Student: The target is ribosomal protein S18-alanine N-acetyltransferase from Hyphomicrobiales.

Target sequence: MTFWWFWAPPPVVEEATAEDLDRLAEIHARSFDGVWSSEELAALRAQTGVVILLARRANALGSRNPLGFVILRAVADEAEILTLAVDPRQRGRGIGVQLMRAAMSRLYAERTKMLFLEVDEANEPALRLYRGLGFRKVGERRGYYQAGDGGGGALVMRADLA

Starting minibinder sequence: MIEFKDGLSVDLSTFNDKDGEKYYLVVATYKKNGKIRRSVFGVKIQDEPISKETLERLARKHLGL

Backbone model:
């Protein structure tokens, strides 16, 4: 027996527009204790080399709200993932992988050789995602994900795109 | 840690790319007026040492400053 959702198209990834930024800020706030407001996302989006990609449902029958997003910054032949956030209600659907693959494909087409990111060393789901995409640890930064006492660290990870 | 004027600092370590070429791993932090901005990037290690001036320029470029 074939279920009808077996034929539903996967989410699409596209560049964010100004109209999306309030919703992206909401997703970010649910995922991090960060303070990236809609205004800060707009300022980031305006910087040279910065692109915000989002995932949303492909068909018009569903919600147009973003399911998740990724921010990248490219400088010369290198780039950094500034954030990756997936709406917690949409986890387990491969949206994070889809966003990362779209970012990496775009950066590769733009001749980026190396892609970096920082990730909380305690965030095992994210670590597993990045390792599956070919990221490897290349360094550490102490105290990134702590308030106050200097515990907890960030891993710096790198993927080769070329 | 290397400190620069105006709240910029850099931590250096090393890594090799897939072809065995050596790079500095640069972790740049900018702190000003209670705000913190960070960036991570690589610089290929060459025979001549990277100057402090070049490192500052690259760090500011990657931080969007």
């Amino acid at each position: 027996m074939t279920f009808w959702w077996f034929w539903a198209p996967p989410p699409v990834v596209e560049e964010a527009t100004a109209e999306d930024l309030d919703r992206l800020a909401e997703i970010h706030a649910r995922s991090f204790d960060g303070v990236w407001s809609s205004e800060e996302l707009a300022a980031l989006r305006a910087q040279t080399g910065v692109v915000i990609l989002l995932a949303r449902r492909a068909n018009a029958l569903g919600s147009r709200n973003p399911l998740g997003f990724v921010i990248l910054r490219a400088v010369a032949d290198e780039a950094e993932i500034l954030t990756l956030a997936v709406d917690p209600r949409q986890r387990g659907r491969g949206i994070g992988v889809q966003l990362m693959r779209a970012a990496m494909s775009r950066l590769y087409a733009e001749r980026t050789k190396m892609l970096f990111l920082e990730v909380d060393e305690a965030n095992e789901p994210a670590l597993r995602l990045y390792r599956g995409l070919g990221f490897r640890k290349v360094g550490e930064r102490r105290g990134y994900y702590q308030a106050g006492d200097g515990g907890g660290g960030a891993l710096v990870m790198r993927a080769d795109l070329a | 840690m290397i400190e620069f004027k105006d709240g910029l600092s850099v931590d250096l370590s090393t890594f090799n790319d897939k072809d065995g070429e050596k790079y500095y791993l640069v972790v740049a932090t900018y702190k000003k007026n209670g705000k913190i901005r960070r960036s991570v990037f690589g610089v290929k290690i060459q025979d001549e040492p990277i100057s402090k001036e070049t490192l500052e320029r690259l760090a500011r470029k990657h931080l969007g400053l």

Tutor: All structures here, and all verdicts on whether binding rises, falls or holds, are computed rather than measured.

Student: What happens when the binder changes arginine 38 to glutamate, phenylalanine 41 to tryptophan and valine 43 to leucine?

Tutor: A large predicted loss, with no reliable bound structure. All three lie on the binder's fourth strand. Arg38 rested against target Arg141 and Tyr144, Phe41 grazed the target, and Val43 made no lasting contact. Glutamate might seem a natural partner for Arg141, but its effect cannot be separated from the others.

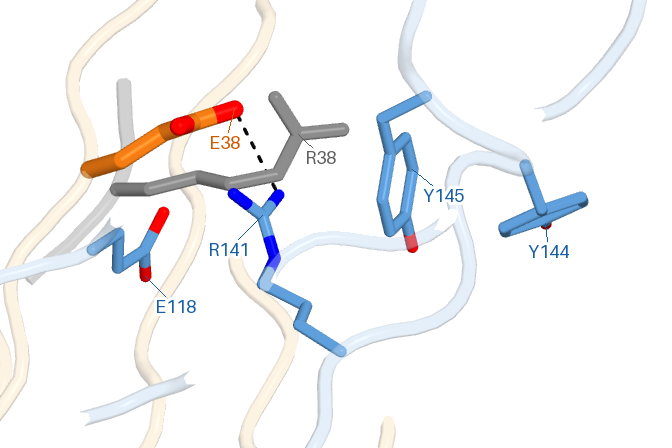
Arginine 38 to glutamate near target Arg141 and Tyr144, with the old side chain gray, the new one orange and target residues blue. The close-ups each come from a single predicted structure, whose polar contacts are dashed; the text goes by what most predictions agree on, which may be fewer bonds.

Student: What about aspartate 6 to glycine, asparagine 16 to glutamate and lysine 32 to phenylalanine?

Tutor: This ranks better and becomes the parent sequence. Positions 6, in a loop, and 32, on the third strand, have no persistent target contact before or after. On the second strand, Asn16 had a backbone hydrogen bond to target Arg158, which Glu16 only brushes. The contacts don't explain the gain, and no single change can claim it.

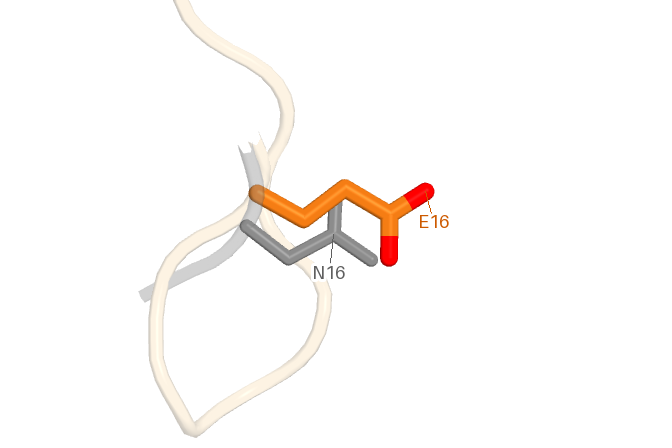
Asparagine 16 to glutamate, with no target residue near enough to show.

Student: And leucine 25 to methionine?

Tutor: That is predicted to diminish binding sharply, leaving the placement uncertain. From the third strand, Leu25 nestled against target Phe116, Val138 and Val156. Methionine is also hydrophobic, so this patch probably needs leucine's compact, branched shape.

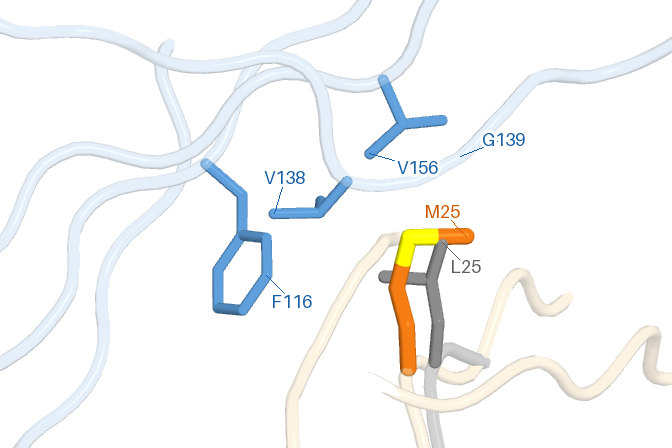
Leucine 25 to methionine beside target Phe116, Val138 and Val156.

Student: How does leucine 63 to aspartate fare?

Tutor: It ranks worse. Leu63, on the binder's helix, skimmed target Gln47 and Arg73, and aspartate keeps neither contact. Binder Ser39 loses its hydrogen bond to target Glu80, while binder Val40 leaves Val156 and leans on Glu80. Replacing a hydrophobic helix residue with a charge may unsettle the neighboring strand.

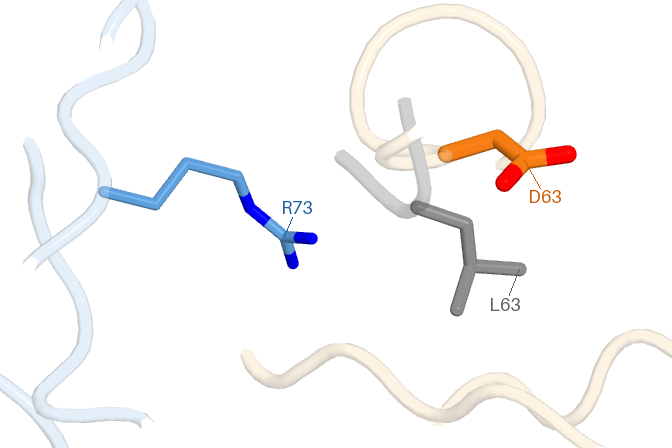
Leucine 63 to aspartate near target Arg73.

Student: What does valine 27 to tyrosine do?

Tutor: It is predicted to boost binding, and it joins the parent sequence. Val27, on the third strand, lay against target Arg141. Tyrosine keeps that contact, reaches Val156 and hydrogen-bonds to the backbone of Glu140. Binder Thr29 also gains a hydrogen bond to Arg141. A longer ring with a polar tip seems to suit this partly hydrophobic, partly polar spot.

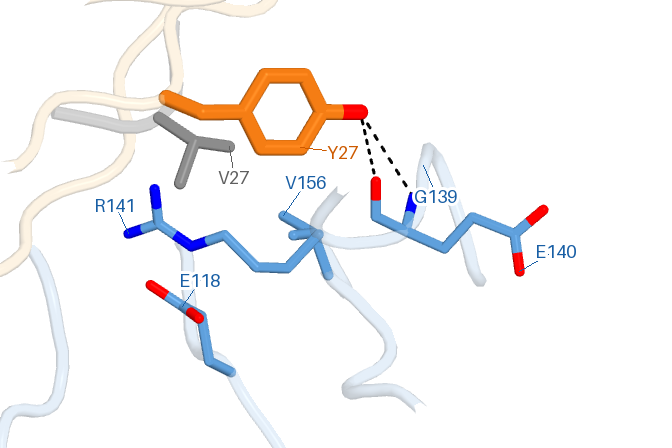
Valine 27 to tyrosine among target Glu140, Arg141 and Val156.

Student: Suppose we combine phenylalanine 15 to methionine, tyrosine 23 to valine and phenylalanine 41 to glutamine?

Tutor: The predicted loss is large, and no dependable complex emerges. Phe15, on the second strand, covered target Met114, Phe116, Val138 and Arg158. Tyr23, on the third, met Met114, and Phe41 grazed Glu78 and Phe116. Removing these rings plausibly strips hydrophobic packing, though the blame cannot be divided.

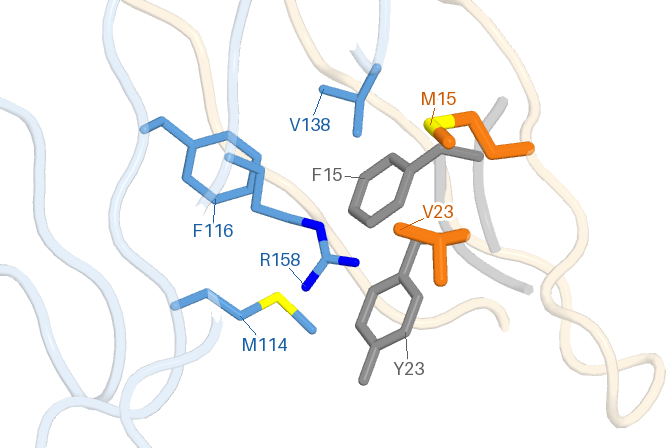
Phenylalanine 15 to methionine and tyrosine 23 to valine, overlaid on the parent's pose by target Met114, Phe116, Val138 and Arg158.

Student: What about arginine 38 to tyrosine?

Tutor: It is predicted to be harmful. Tyrosine removes the positive charge beside target Arg141, still lies against that residue and adds Tyr144. Binder Glu16 gains a backbone hydrogen bond to Arg158, and binder Asp17 settles on Met114. These contacts look favorable, so they leave the loss unexplained.

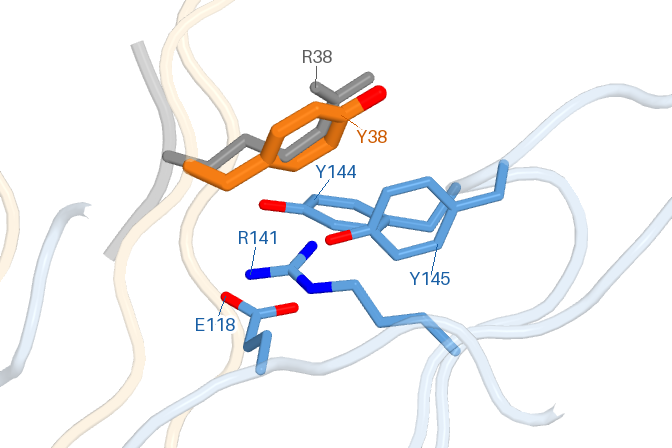
Arginine 38 to tyrosine near target Arg141 and Tyr144.

Student: And valine 40 to arginine?

Tutor: That ranks far worse, with no trustworthy bound arrangement. Val40 made a backbone hydrogen bond from the fourth strand to target Glu80 and fitted against Phe116, Glu118 and Val156. Despite the nearby glutamates, a long, charged side chain probably cannot fit where valine sat.

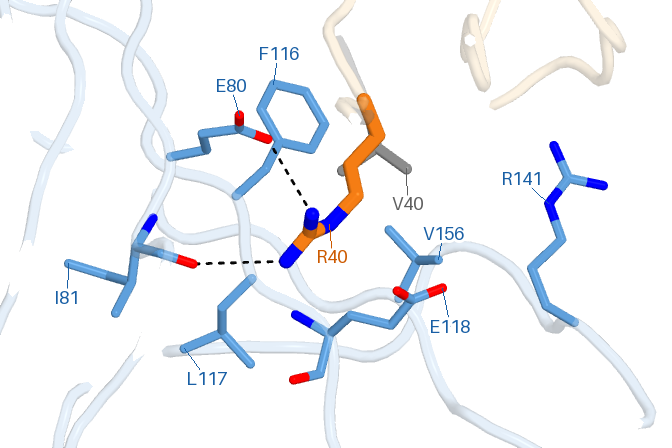
Valine 40 to arginine among target Glu80, Phe116, Glu118 and Val156.

Student: How about aspartate 17 to tyrosine, arginine 38 to aspartate and serine 39 to glutamine?

Tutor: Together they are predicted to be very harmful, and the binder's position becomes unclear. Asp17, on the second strand, only brushed target Met114 and Arg158. Arg38 contacted Arg141, and Ser39 hydrogen-bonded to Glu80. Disturbing the fourth strand is a possible cause, but none of the changes is isolated.

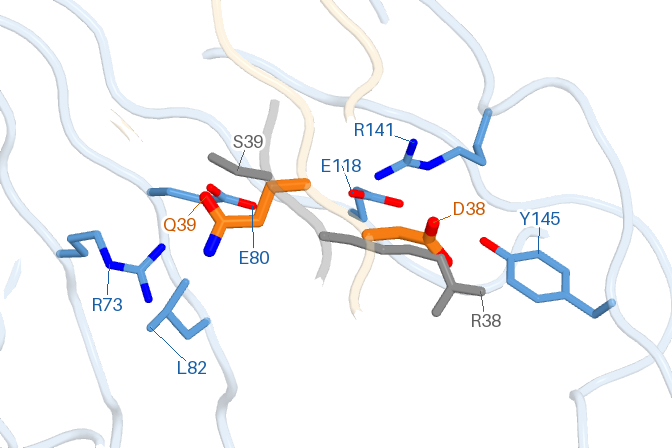
Arginine 38 to aspartate and serine 39 to glutamine, overlaid on the parent's pose near target Glu80 and Arg141.

Student: What comes of tyrosine 23 to tryptophan?

Tutor: It is predicted to be harmless but no improvement, so tyrosine stays. Either ring rests on target Met114. Binder Glu16 gains its backbone bond to Arg158 and binder Phe32 meets Ala43 and Leu44, while the binder's helix loses Lys61's contact with Val75 and His62's bond to Arg73. Those shifts may cancel.

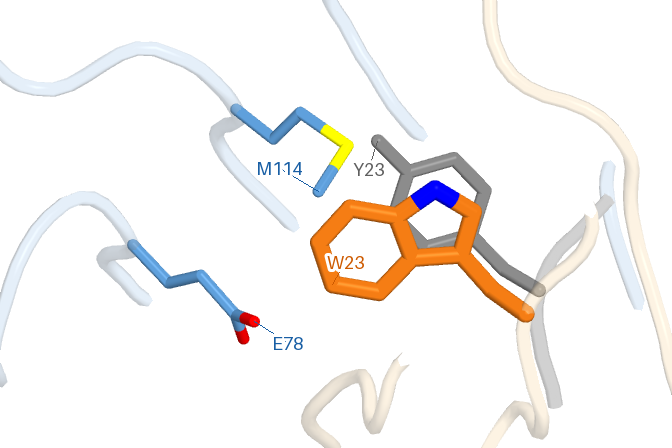
Tyrosine 23 to tryptophan beside target Met114 and Glu78.

Student: Take phenylalanine 15 to leucine, serine 39 to glutamine and leucine 63 to phenylalanine.

Tutor: A large predicted loss follows, without a convincing bound structure. Phe15's ring spanned the target patch around Phe116, Ser39 bonded to Glu80, and Leu63 was peripheral. Leucine may cover too little, or glutamine may be too long. Both positions have now changed only in groups, so neither explanation is established.

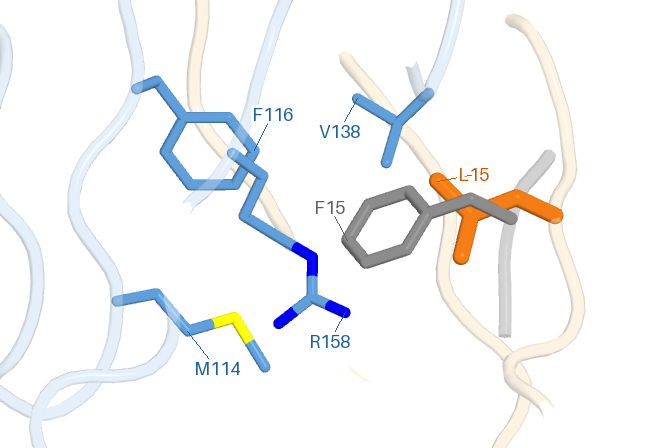
Phenylalanine 15 to leucine, overlaid on the parent's pose by target Met114, Phe116, Val138 and Arg158.

Student: And histidine 62 to arginine?

Tutor: It ranks about level, and histidine is retained. This helix position keeps its contact with target Val75 and trades a backbone hydrogen bond to Arg73 for a salt bridge with Glu78. Binder Glu16 and Phe32 gain contacts, but Phe15 loses Val138 and Lys61 loses Val75. The new charge pair apparently brings no net benefit.

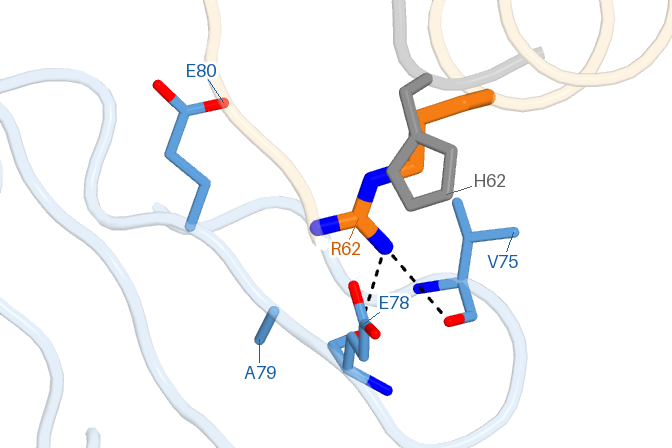
Histidine 62 to arginine near target Val75 and Glu78.

Student: What about glutamate 16 to methionine?

Tutor: Predicted binding drops steeply, and no pose is credible. Glu16 only brushed target Arg158, so contacts hardly account for this. Since asparagine and glutamate both allow a modelled complex, the position may prefer a polar side chain.

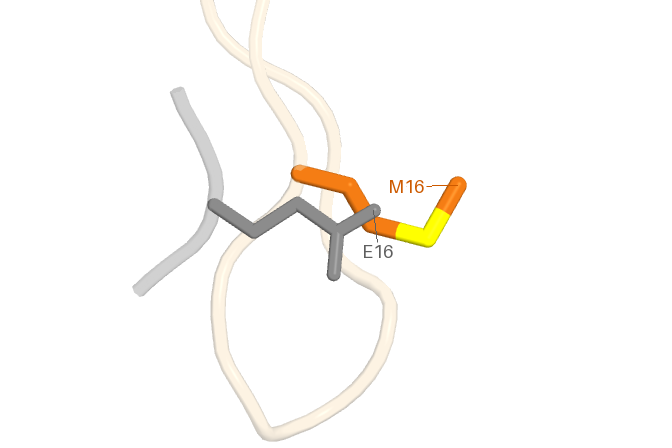
Glutamate 16 to methionine, overlaid on the parent's pose, with no target residue near enough to show.

Student: How does arginine 38 to histidine compare?

Tutor: Predicted binding is essentially unchanged, so arginine stays. Histidine still rests on target Arg141 and is mostly uncharged. Binder Glu16, Tyr30 and Phe32 pick up contacts, while Phe15, Lys61 and His62 shed some. As with tyrosine, removing the like charge brings no gain, suggesting that repulsion costs little here.

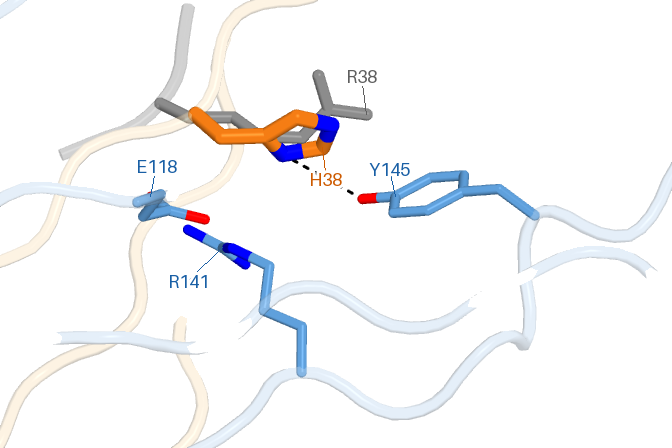
Arginine 38 to histidine near target Glu118, Arg141 and Tyr145.

Student: What of alanine 28 to glutamate, threonine 29 to glutamate and arginine 37 to asparagine?

Tutor: This ranks far worse. On the third strand, Glu29 replaces a hydrogen bond to target Arg141 with a salt bridge, but position 28 loses its backbone bond to that residue. Position 37 loses a faint contact with Gln47. Binder Glu16 gains its bond to Arg158, yet Val40 lets go of Glu80 and Glu118, and Lys61 of Val75. The lost backbone bonds may outweigh the salt bridge, whichever change is responsible.

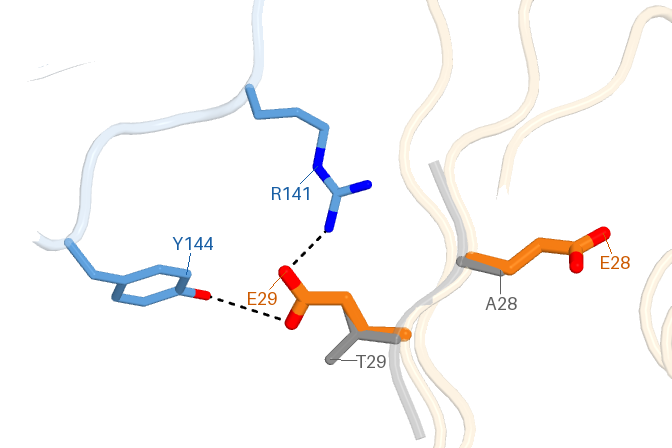
Alanine 28 to glutamate and threonine 29 to glutamate near target Arg141 and Tyr144.

Student: And arginine 38 to glycine?

Tutor: It is predicted to diminish binding greatly. Where arginine leaned on target Arg141, glycine only skims Glu80, Arg141 and Tyr144. It removes packing and probably loosens the strand. Bulk cannot be the whole story, though, since tyrosine also ranks below arginine and histidine.

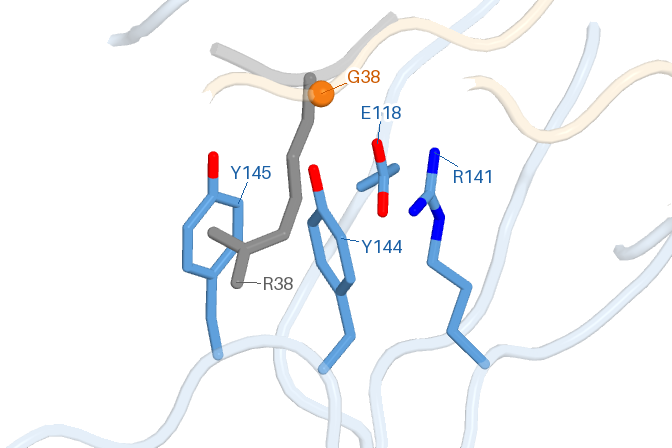
Arginine 38 to glycine near target Arg141 and Tyr144.

Student: What does aspartate 11 to lysine do?

Tutor: It brings a large predicted loss. Neither residue at this second-strand position holds a target contact, so the cause is unclear. Reversing the charge might affect the binder's fold or its longer-range attraction to the target.

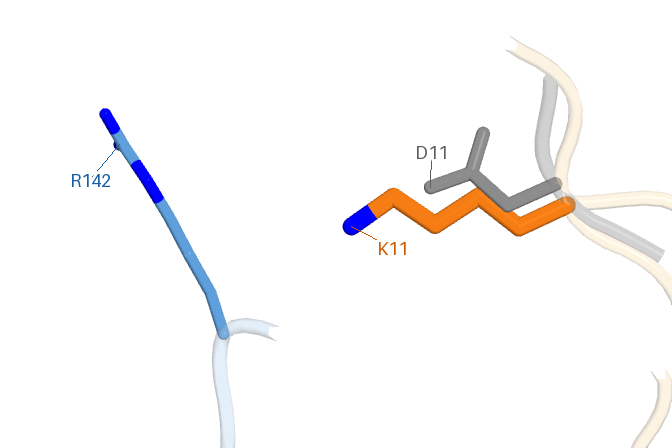
Aspartate 11 to lysine near target Arg142.

Student: Which design comes out best overall?

Tutor: The one carrying aspartate 6 to glycine, asparagine 16 to glutamate, lysine 32 to phenylalanine and valine 27 to tyrosine. It ranks far better than the start, with a confidently modelled interface.

Final sequence: MIEFKGGLSVDLSTFEDKDGEKYYLVYATYKFNGKIRRSVFGVKIQDEPISKETLERLARKHLGL

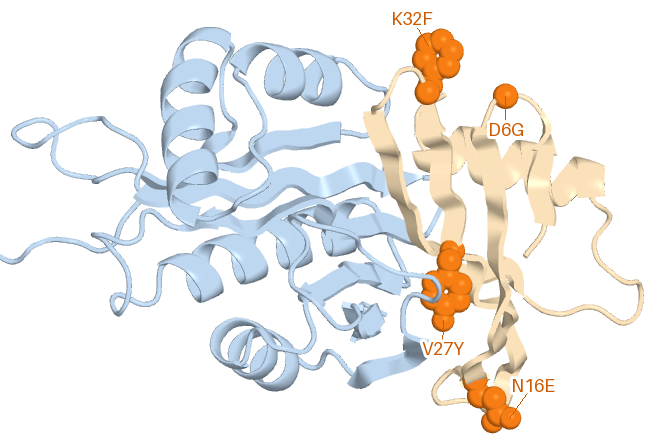
The final complex, with the target pale blue, the binder pale orange and the changed side chains as orange spheres.

Student: So what does this target want from a binder?

Tutor: The predictions favor hydrophobic cover for target Met114, Phe116, Val138 and Val156: leucine at binder position 25, compact valine at 40, an aromatic ring at 23 and, less certainly, phenylalanine at 15. At 27 they favor tyrosine, which both packs and reaches the target's backbone at Glu140.

Around that core, the best model has backbone hydrogen bonds from binder Ala28, Val40 and Gly42 to target Arg141, Glu80 and Glu78. Binder Thr29 and Ser39 add bonds to Arg141 and Glu80, and Lys35 pairs with target Glu40. Arginine or histidine suits binder positions 38 and 62, while Glu16, Asp11 and Leu63 are worth keeping despite little direct contact.

The predictions argue against methionine at 16 or 25, arginine at 40, glycine or tyrosine at 38, lysine at 11 and aspartate at 63. They also discourage adding acidic residues merely to match target Arg141, although those changes appear only in combinations.